The target is a lambda repressor-like protein from unclassified Guernseyvirinae, or possibly one domain of it.

Target sequence: MAVNKPKISPLAQRIEAQLVVKGITQADLVRSSGVSQGMLNHLRGGRVGLVDCIKIFNLADALDCDARWLATGEHKK

Starting nanobody (VHH), numbered sequentially along the chain: QVQLVESGGGLVQAGGSLRLSCAASGSTISGYLMGWYRQAPGKQRELVAAIDGREGVGYADSVKGRFTLSRDNAKNTVYLQMNSLKPEDTAVYYCNVAGYFDYWGQGTQVTVSS

Co-folded model of the target and the binder:
Amino acid sequence: MAVNKPKISPLAQRIEAQLVVKGITQADLVRSSGVSQGMLNHLRGGRVGLVDCIKIFNLADALDCDARWLATGEHKK
Amino acid sequence: QVQLVESGGGLVQAGGSLRLSCAASGSTISGYLMGWYRQAPGKQRELVAAIDGREGVGYADSVKGRFTLSRDNAKNTVYLQMNSLKPEDTAVYYCNVAGYFDYWGQGTQVTVSS
């Protein structure tokens, strides 16, 4: 349990926010992106590890957002 | 290096309104994900409202139609207008920026009495 601040990765924060902004359920995201629930849970764990770049693009497509922004929090400058 | 300062919390009767502010300093927040989360005692933190990098705004079902999120990029600030408040809205509200690093405020208490 997080005592003071929630511990989720910035990537997971953007994913969760886009679900709310776009009105997409997590189940719909799994179906449309092909990224498993287990992988999404891993990203929520705050661990930044190797992520298949194809998964990032598939998530961005499903969330209707820019892949660079999804991955980094920043748009192309 | 980004600091977030929440304000506007307090005690209010059911049906009342509050406006939360989150002022960012240290860097511009334009284009970044910003949001409000809340955590009630004994519950997990939940996303309340978010504004994405393209000014798309979304709300949790539990607050939709009652809360309005806006961003003033000139003031580097986001606002959460909370109307028709209910006792179940009672929580600590946290402002958040999710850039390459995430940043969180210290939280502001909102208490809605019946």

All structures and outcomes here are computed predictions rather than measurements.

For the Gly58Leu variant, we'd expect binding to be much weaker than that of the starting design, the current lead. Gly58, in the binder's CDR2, only grazes target Val20 and Val21, and with leucine no reliable complex is modeled. Although leucine suits valines chemically, there may be no room for it here.

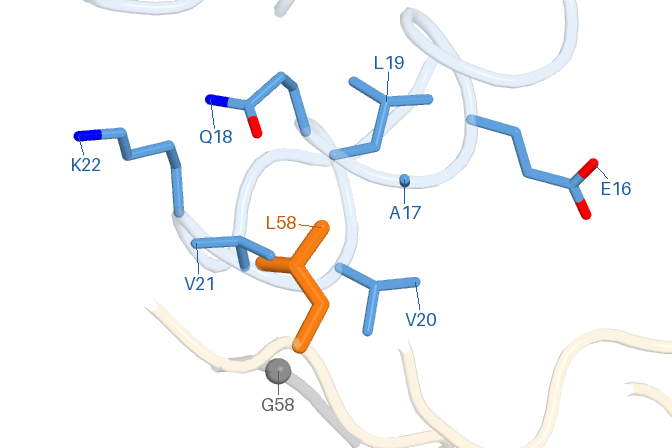
Gly58Leu overlaid on the current lead's pose near target Val20 and Val21, with the old residue in gray, the new in orange and target residues in blue. In every panel, a dashed line is a polar contact in that particular model; the text goes by what most predictions agree on, which may be fewer bonds.

The modeled complex suggests that Ala50Leu, versus the current lead, greatly loosens binding. Ala50 in CDR2 rests against target Ala17, whereas the leucine variant has no dependable placement. Two alanines in contact imply a close approach, which a longer side chain would probably obstruct.

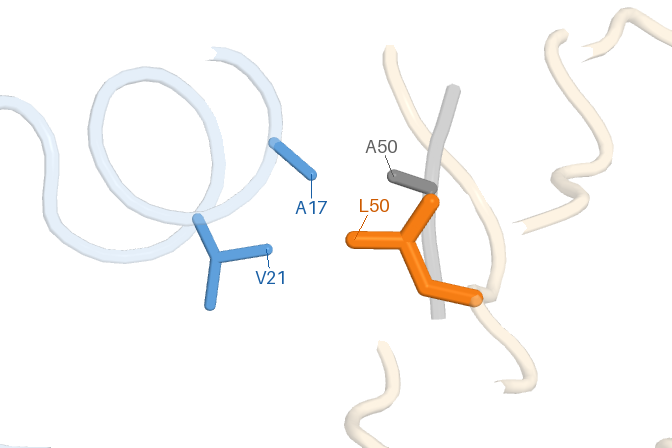
Ala50Leu beside target Ala17 and Val21.

When Tyr32Ser is introduced, the predicted complex is far weaker. Tyr32 in CDR1 lies against target Gly73 and Glu74 and hydrogen-bonds to the latter. The serine variant's pose is uncertain. Serine keeps a hydroxyl but likely lacks the reach and flat surface to engage this loop.

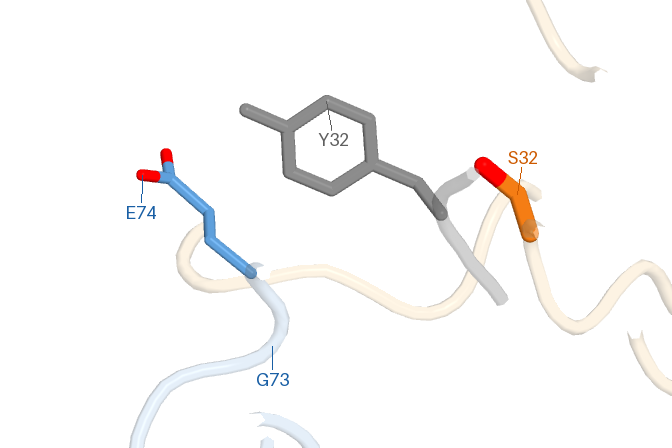
Tyr32Ser beside target Gly73 and Glu74.

If Ala50Ser, Arg54Gln and Phe101Gly were made together, binding would probably be compromised. In the current lead, CDR2 residues Ala50 and Arg54 contact target Ala17 and His75, respectively, while Phe101 in CDR3 brushes target Pro10. The variant has no trustworthy pose, and the effects of added polarity, lost charge and a missing ring cannot be separated.

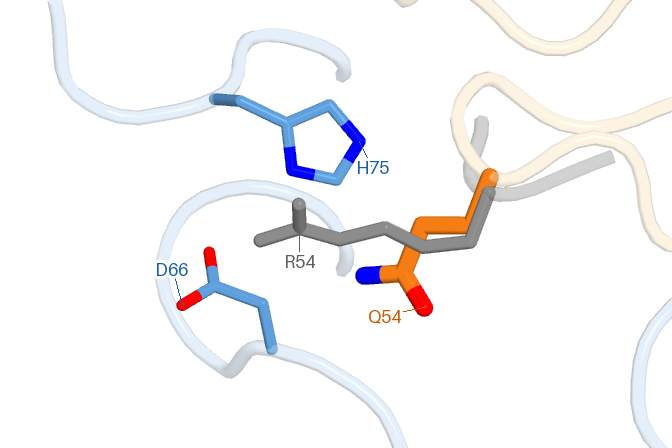
Arg54Gln near target Asp66 and His75.

Consider Asp102Gly. Relative to the current lead, predicted affinity is lowered. Asp102 in CDR3 sits against target Pro10 and Gln13, hydrogen-bonding to the glutamine, while glycine holds no consistent contact. The binder shifts: its Leu33 and Asp52 reach target Trp69 and Val21, but its Gly31 loses a backbone hydrogen bond to Trp69, and its Tyr32 loses the Gly73 contact and Glu74 hydrogen bond. The aspartate thus appears to help set the binder's orientation.

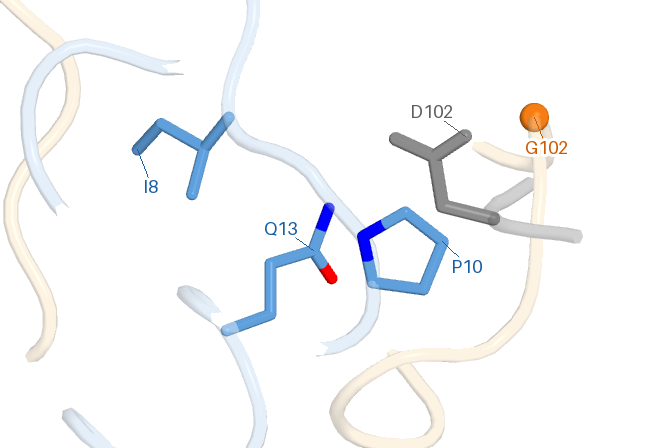
Asp102Gly near target Ile8, Pro10 and Gln13.

Once Gly58Phe is adopted, the binder is predicted to hold the target much more loosely. Glycine's faint contact with target Val20 and Val21 gives way to a complex that cannot be modeled with confidence. As with leucine, crowding against the target helix is a plausible cause.

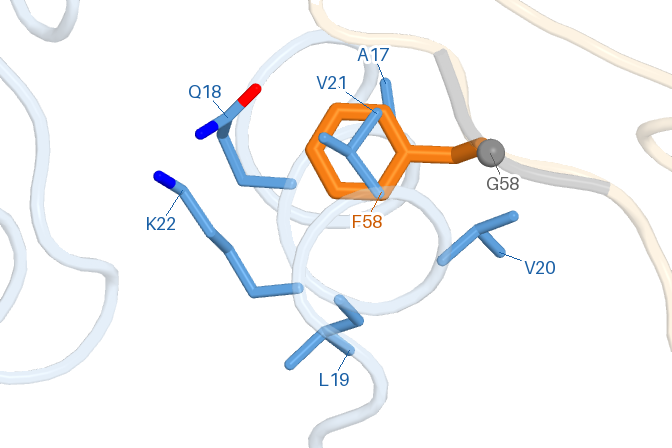
Gly58Phe overlaid on the current lead's pose beside target Ala17 through Lys22.

For the Tyr32Pro variant, we'd expect binding to be weaker than the current lead's. Proline removes both the ring that covers target Gly73 and Glu74 and the capacity to donate a hydrogen bond, and the pose becomes unreliable. The drop is smaller than with serine, which the contacts do not explain.

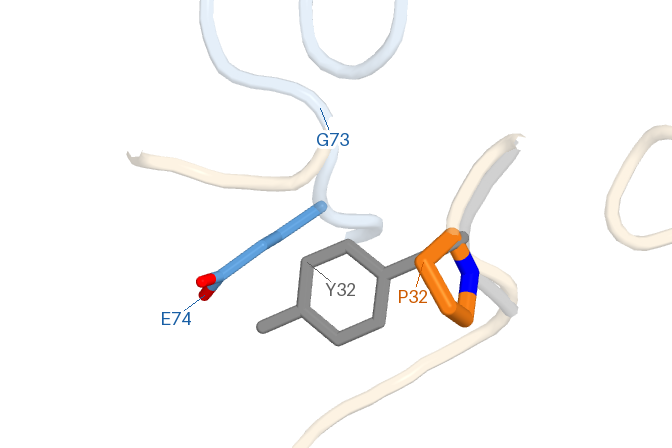
Tyr32Pro beside target Gly73 and Glu74.

Modeling suggests that Tyr32Lys, Asp52Ser and Gly56Trp together greatly loosen binding. They alter the CDR1 tyrosine on target Gly73 and Glu74, the CDR2 aspartate on target Trp69, and a CDR2 glycine skimming target Val21. Lysine could in principle pair with Glu74, but no credible complex emerges, and no single mutation can be blamed.

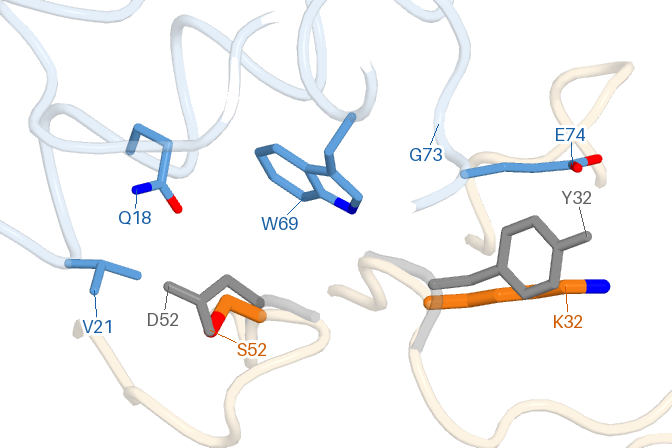
Tyr32Lys and Asp52Ser overlaid on the current lead's pose near target Val21, Trp69, Gly73 and Glu74.

When Gly56Arg, Gly58His and Gly99Ser are introduced, the predicted complex is much weaker. In the current lead, binder Gly56 and Gly58 lie at the edge of the target's Val20–Val21 patch, and the backbone of Gly99 in CDR3 hydrogen-bonds to target Arg14. The variant's placement is unresolved. Earlier results at position 58 make the histidine a suspect, though it is not isolated here.

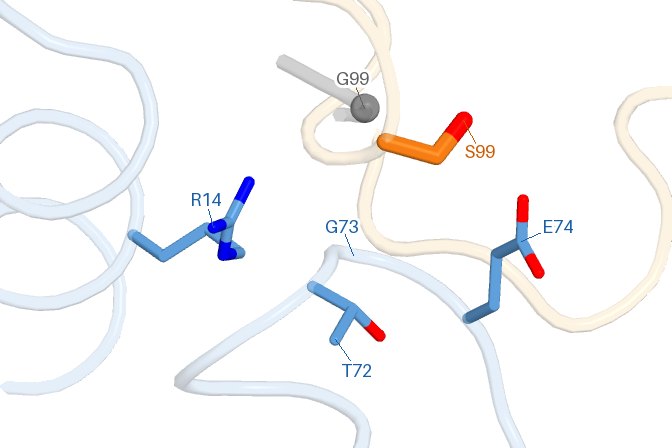
Gly99Ser near target Arg14, Thr72, Gly73 and Glu74.

If Gly58Glu, Asn96Gly and Tyr100Phe were made, binding would probably be severely compromised. In CDR3, Asn96 hydrogen-bonds to target Gln13, and Tyr100 bonds to target Thr72, backbone to backbone. Phenylalanine could keep its bond, but glycine removes the side chain facing Gln13, and glutamate brings bulk and charge toward target Val20 and Val21. With no reliable pose, their shares of the loss are unknown.

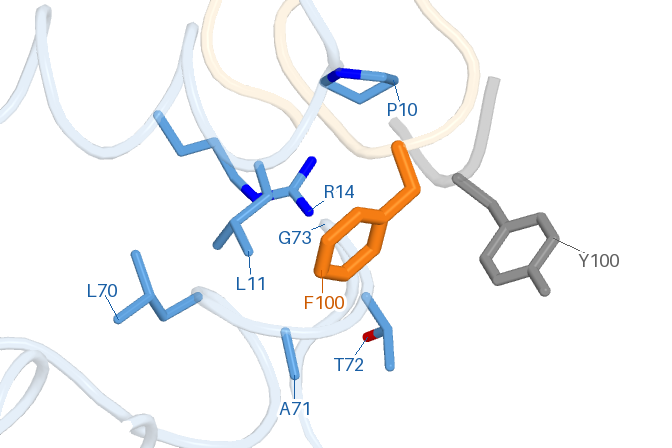
Tyr100Phe overlaid on the current lead's pose near target Pro10, Arg14 and Thr72.

Consider Gly99Thr. Predicted affinity falls far below the current lead's. Binder Gly99 hydrogen-bonds to target Arg14 through its backbone, and the threonine variant cannot be placed with assurance. Threonine branches right next to the main chain, which may crowd this spot or disfavor the loop shape that the bond requires.

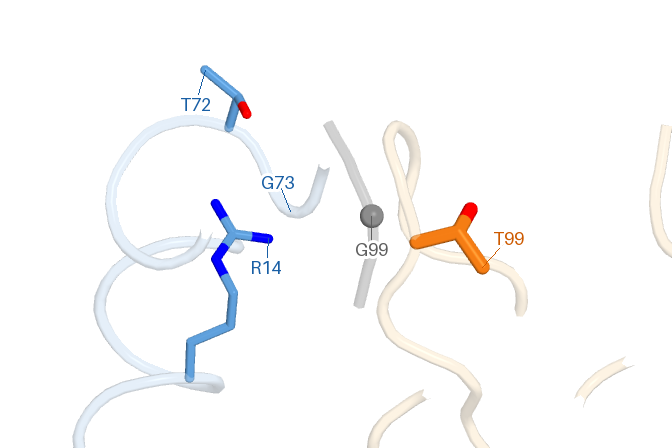
Gly99Thr near target Arg14, Thr72 and Gly73.

Once Gly53Asn is adopted, the binder is predicted to bind more tightly. Gly53 in CDR2 scarcely reaches target Trp69 and His75, whereas asparagine settles against Trp69, plausibly filling unused space. Binder Leu33 also gains contact with Trp69, and binder Asp52 with target Gln18. The binder's Leu47 and Arg54 lose their contacts with target Ala17 and His75, while its framework Arg45 is no longer close to the like charge of target Arg44, which may help. This variant becomes the current lead.

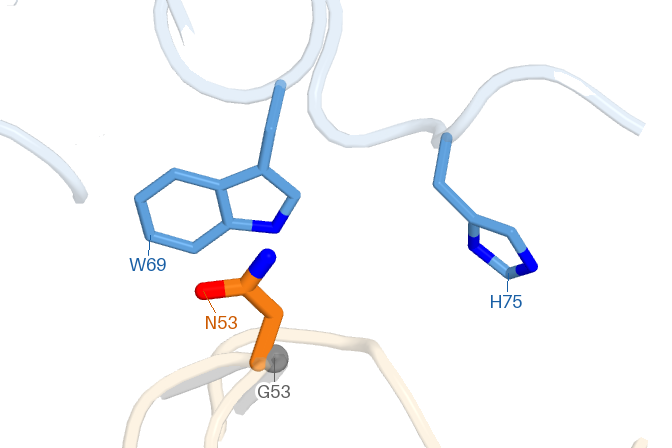
Gly53Asn beside target Trp69 and His75.

For the variant combining Leu33Ile, Gly58Leu and Tyr59Ile, we'd expect binding to be far weaker than the current lead's. Leu33 in CDR1 nestles among target Gln13, Arg14, Ala17 and Trp69, while CDR2 residues Gly58 and Tyr59 make only glancing contact around target Val20. No dependable pose results. Gly58Leu was very damaging alone and may suffice to explain this, so little is learned about either isoleucine.

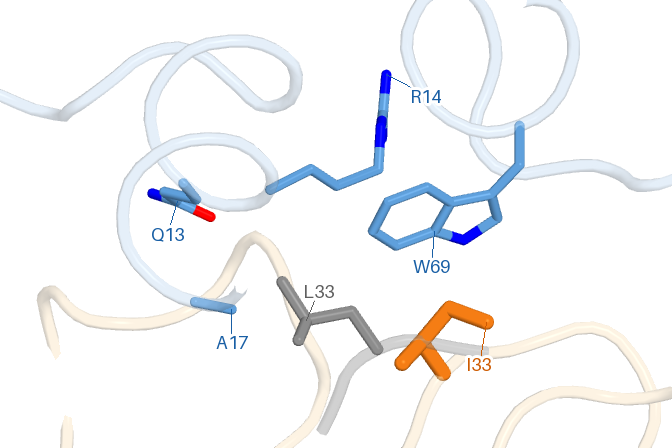
Leu33Ile among target Gln13, Arg14, Ala17 and Trp69.

The modeled complex suggests that Ala98Asn, Gly99Ser and Tyr100Arg, all in CDR3, together tighten binding. Ala98 touches target Gln13 and hydrogen-bonds through its backbone to target Arg14. Asparagine, whose amide can both donate and accept, hydrogen-bonds to Gln13, Arg14 and the backbone of target Pro10, and also lies against Arg14. Ser99 preserves glycine's backbone bond to Arg14. Arg100 gives up tyrosine's backbone bonds to target Thr72 and Glu74 but rests on Glu74, whose charge complements its own.

Elsewhere, binder Arg45 gains a backbone hydrogen bond to target Arg44, binder Asn53 bonds to target His75, and binder Asp52 meets target Val21. In CDR1, Gly31 loses its bond to target Trp69, and Tyr32 and Leu33 leave target Gly73 and Gln13, respectively. The richer polar network is a plausible source of the gain, but credit belongs to the set, and all three mutations enter the current lead.

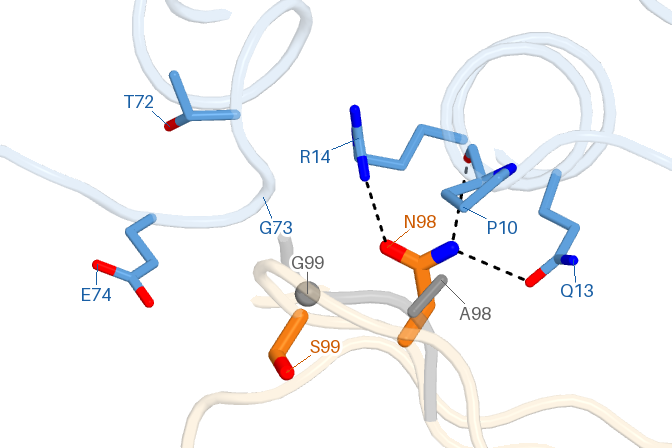
Ala98Asn and Gly99Ser near target Pro10, Gln13, Arg14 and Thr72 through Glu74.

When Gly56Arg is introduced alone, the predicted complex is weaker. Where glycine hardly meets target Val21, arginine lies against it and forms a salt bridge and a hydrogen bond with target Asp64, the latter to its backbone. Binder Asp52 also bonds to target Gln18. However, the binder loses Arg45's bond to target Arg44, Asn53's packing on target His75 and framework Tyr94's contact with target Asn4. The new salt bridge apparently does not make up for the disturbance elsewhere.

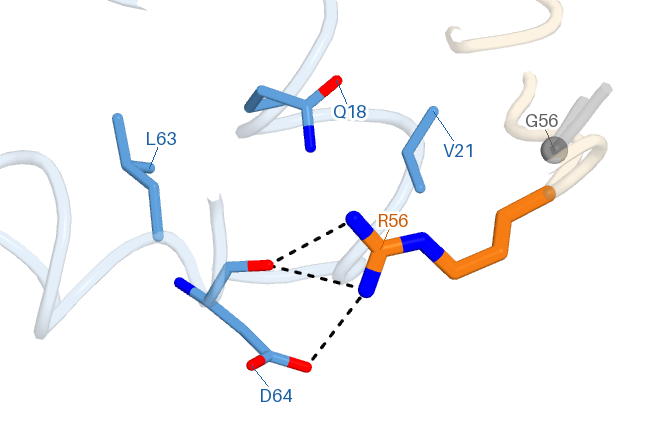
Gly56Arg near target Gln18, Val21, Leu63 and Asp64.

If Ala50Lys, Tyr59His and Asn98Thr were made, binding would probably be heavily compromised. Lysine puts a long, charged chain where binder Ala50 meets target Ala17, and histidine replaces a tyrosine that just grazes target Val20. Threonine removes the amide of the asparagine linking target Pro10, Gln13 and Arg14. The pose is uncertain, and either crowding or lost hydrogen bonds could be responsible.

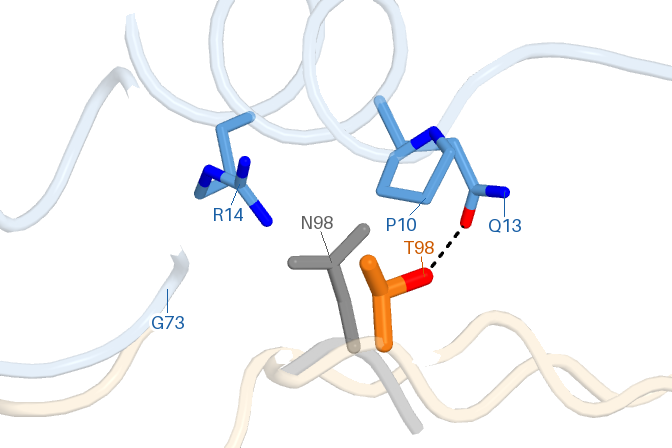
Asn98Thr near target Pro10, Gln13, Arg14 and Gly73.

Consider Gly58Thr. Relative to the current lead, predicted affinity is sharply lowered. Even this modest side chain, replacing glycine's light touch on target Val20 and Val21, leaves no reliable complex. Together with leucine and phenylalanine, it suggests that position 58 needs glycine's small size or its backbone freedom.

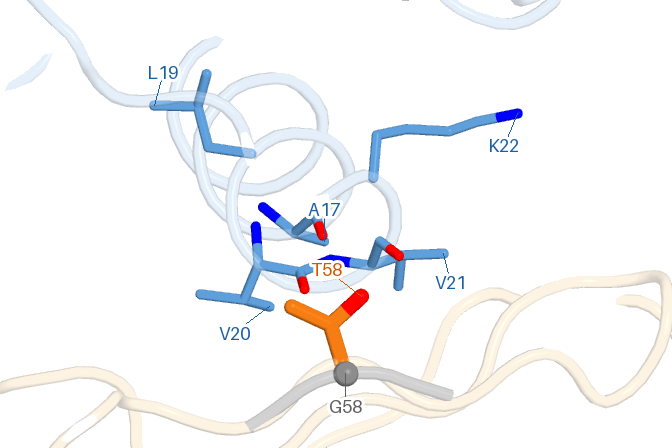
Gly58Thr overlaid on the current lead's pose near target Ala17, Val20 and Val21.

Once Leu33Ala is adopted, the binder is expected to bind much more loosely. Leu33 in CDR1 spans target Arg14, Ala17 and Trp69, whereas alanine retains only marginal contact with Trp69. Shortening the side chain probably leaves a gap in a central patch of nonpolar packing.

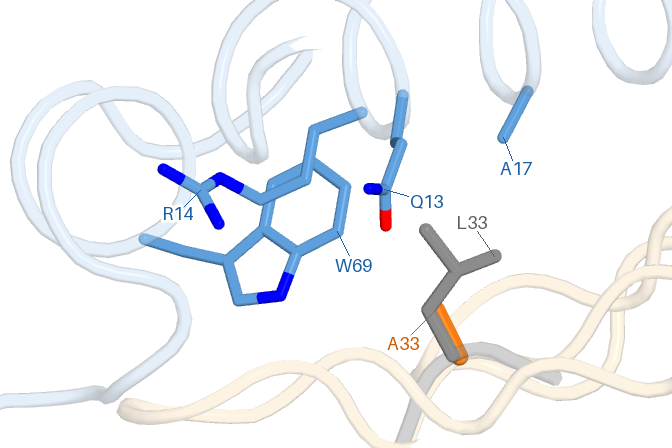
Leu33Ala among target Gln13, Arg14, Ala17 and Trp69.

For the Asn96Phe variant, we'd expect binding to be stronger than the current lead's. Asn96 in CDR3 hydrogen-bonds to target Gln13, and phenylalanine trades that bond for packing against the same residue. In the framework, Tyr37 gains a hydrogen bond to target Glu16 and Trp104 reaches Gln13, while Tyr94 leaves target Asn4. Because binder Asn98 and Asp102 already hydrogen-bond to Gln13, covering it with a ring may be worth more than another polar partner. The mutation is kept.

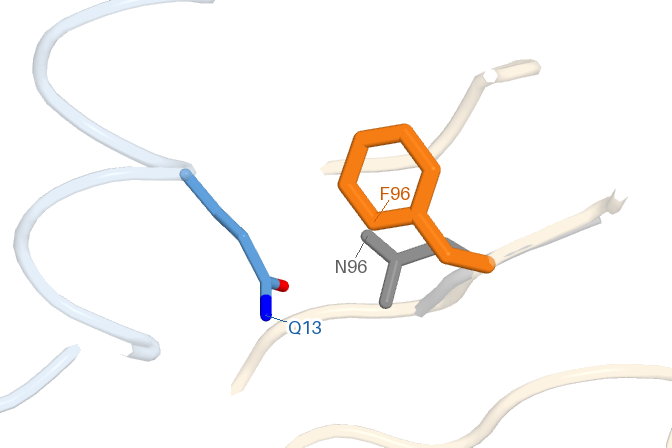
Asn96Phe beside target Gln13.

The best design overall carries Gly53Asn, Asn96Phe, Ala98Asn, Gly99Ser and Tyr100Arg. It is predicted to bind far better than the starting nanobody, and its interface is modeled with confidence.

Final sequence: QVQLVESGGGLVQAGGSLRLSCAASGSTISGYLMGWYRQAPGKQRELVAAIDNREGVGYADSVKGRFTLSRDNAKNTVYLQMNSLKPEDTAVYYCFVNSRFDYWGQGTQVTVSS

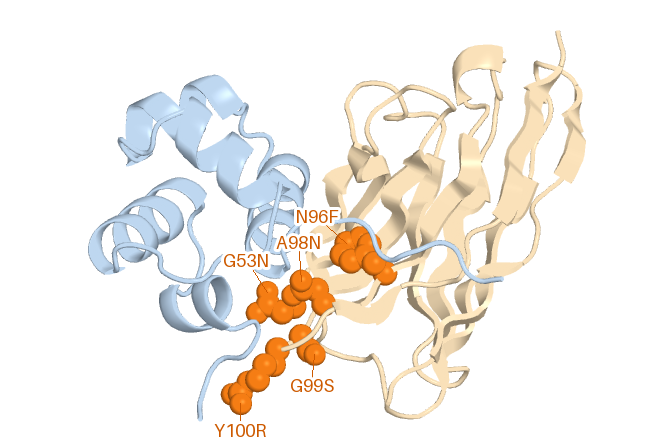
The whole final complex, with the target in pale blue, the binder in pale orange and side chains that differ from the start as orange spheres.

The predictions favor a binder that surrounds target Gln13 and Arg14 with both hydrogen bonds and packing. In CDR3, this means an aromatic ring at 96, an amide at 98 and a small residue at 99 whose backbone can bond to Arg14. Asp102 bonds to Gln13 and, in the final model, forms a salt bridge with target Lys5, while Arg100 forms one with target Glu74. Positions 98 to 100 are favored as a group.

Around target Trp69, the models favor a leucine-sized hydrophobe at binder position 33, which also covers Arg14 and Ala17, and an asparagine at 53 that reaches His75. The framework extends the interface, with Tyr37 on target Ile8, Gln13 and Glu16, Arg45 on Pro6 and Ile8, Leu47 on Glu16 and Val20, and Trp104 on Lys5, Pro6 and Gln13, although none of these binder residues is varied here.

Opposite target Ala17, Val20 and Val21, the predictions favor staying small, with alanine at 50 and glycine at 56 and especially 58. They disfavor bulk along that stretch, even when it adds a salt bridge, as well as threonine at 99, trimming Leu33 or Asp102, and, at least in the starting design, replacing Tyr32.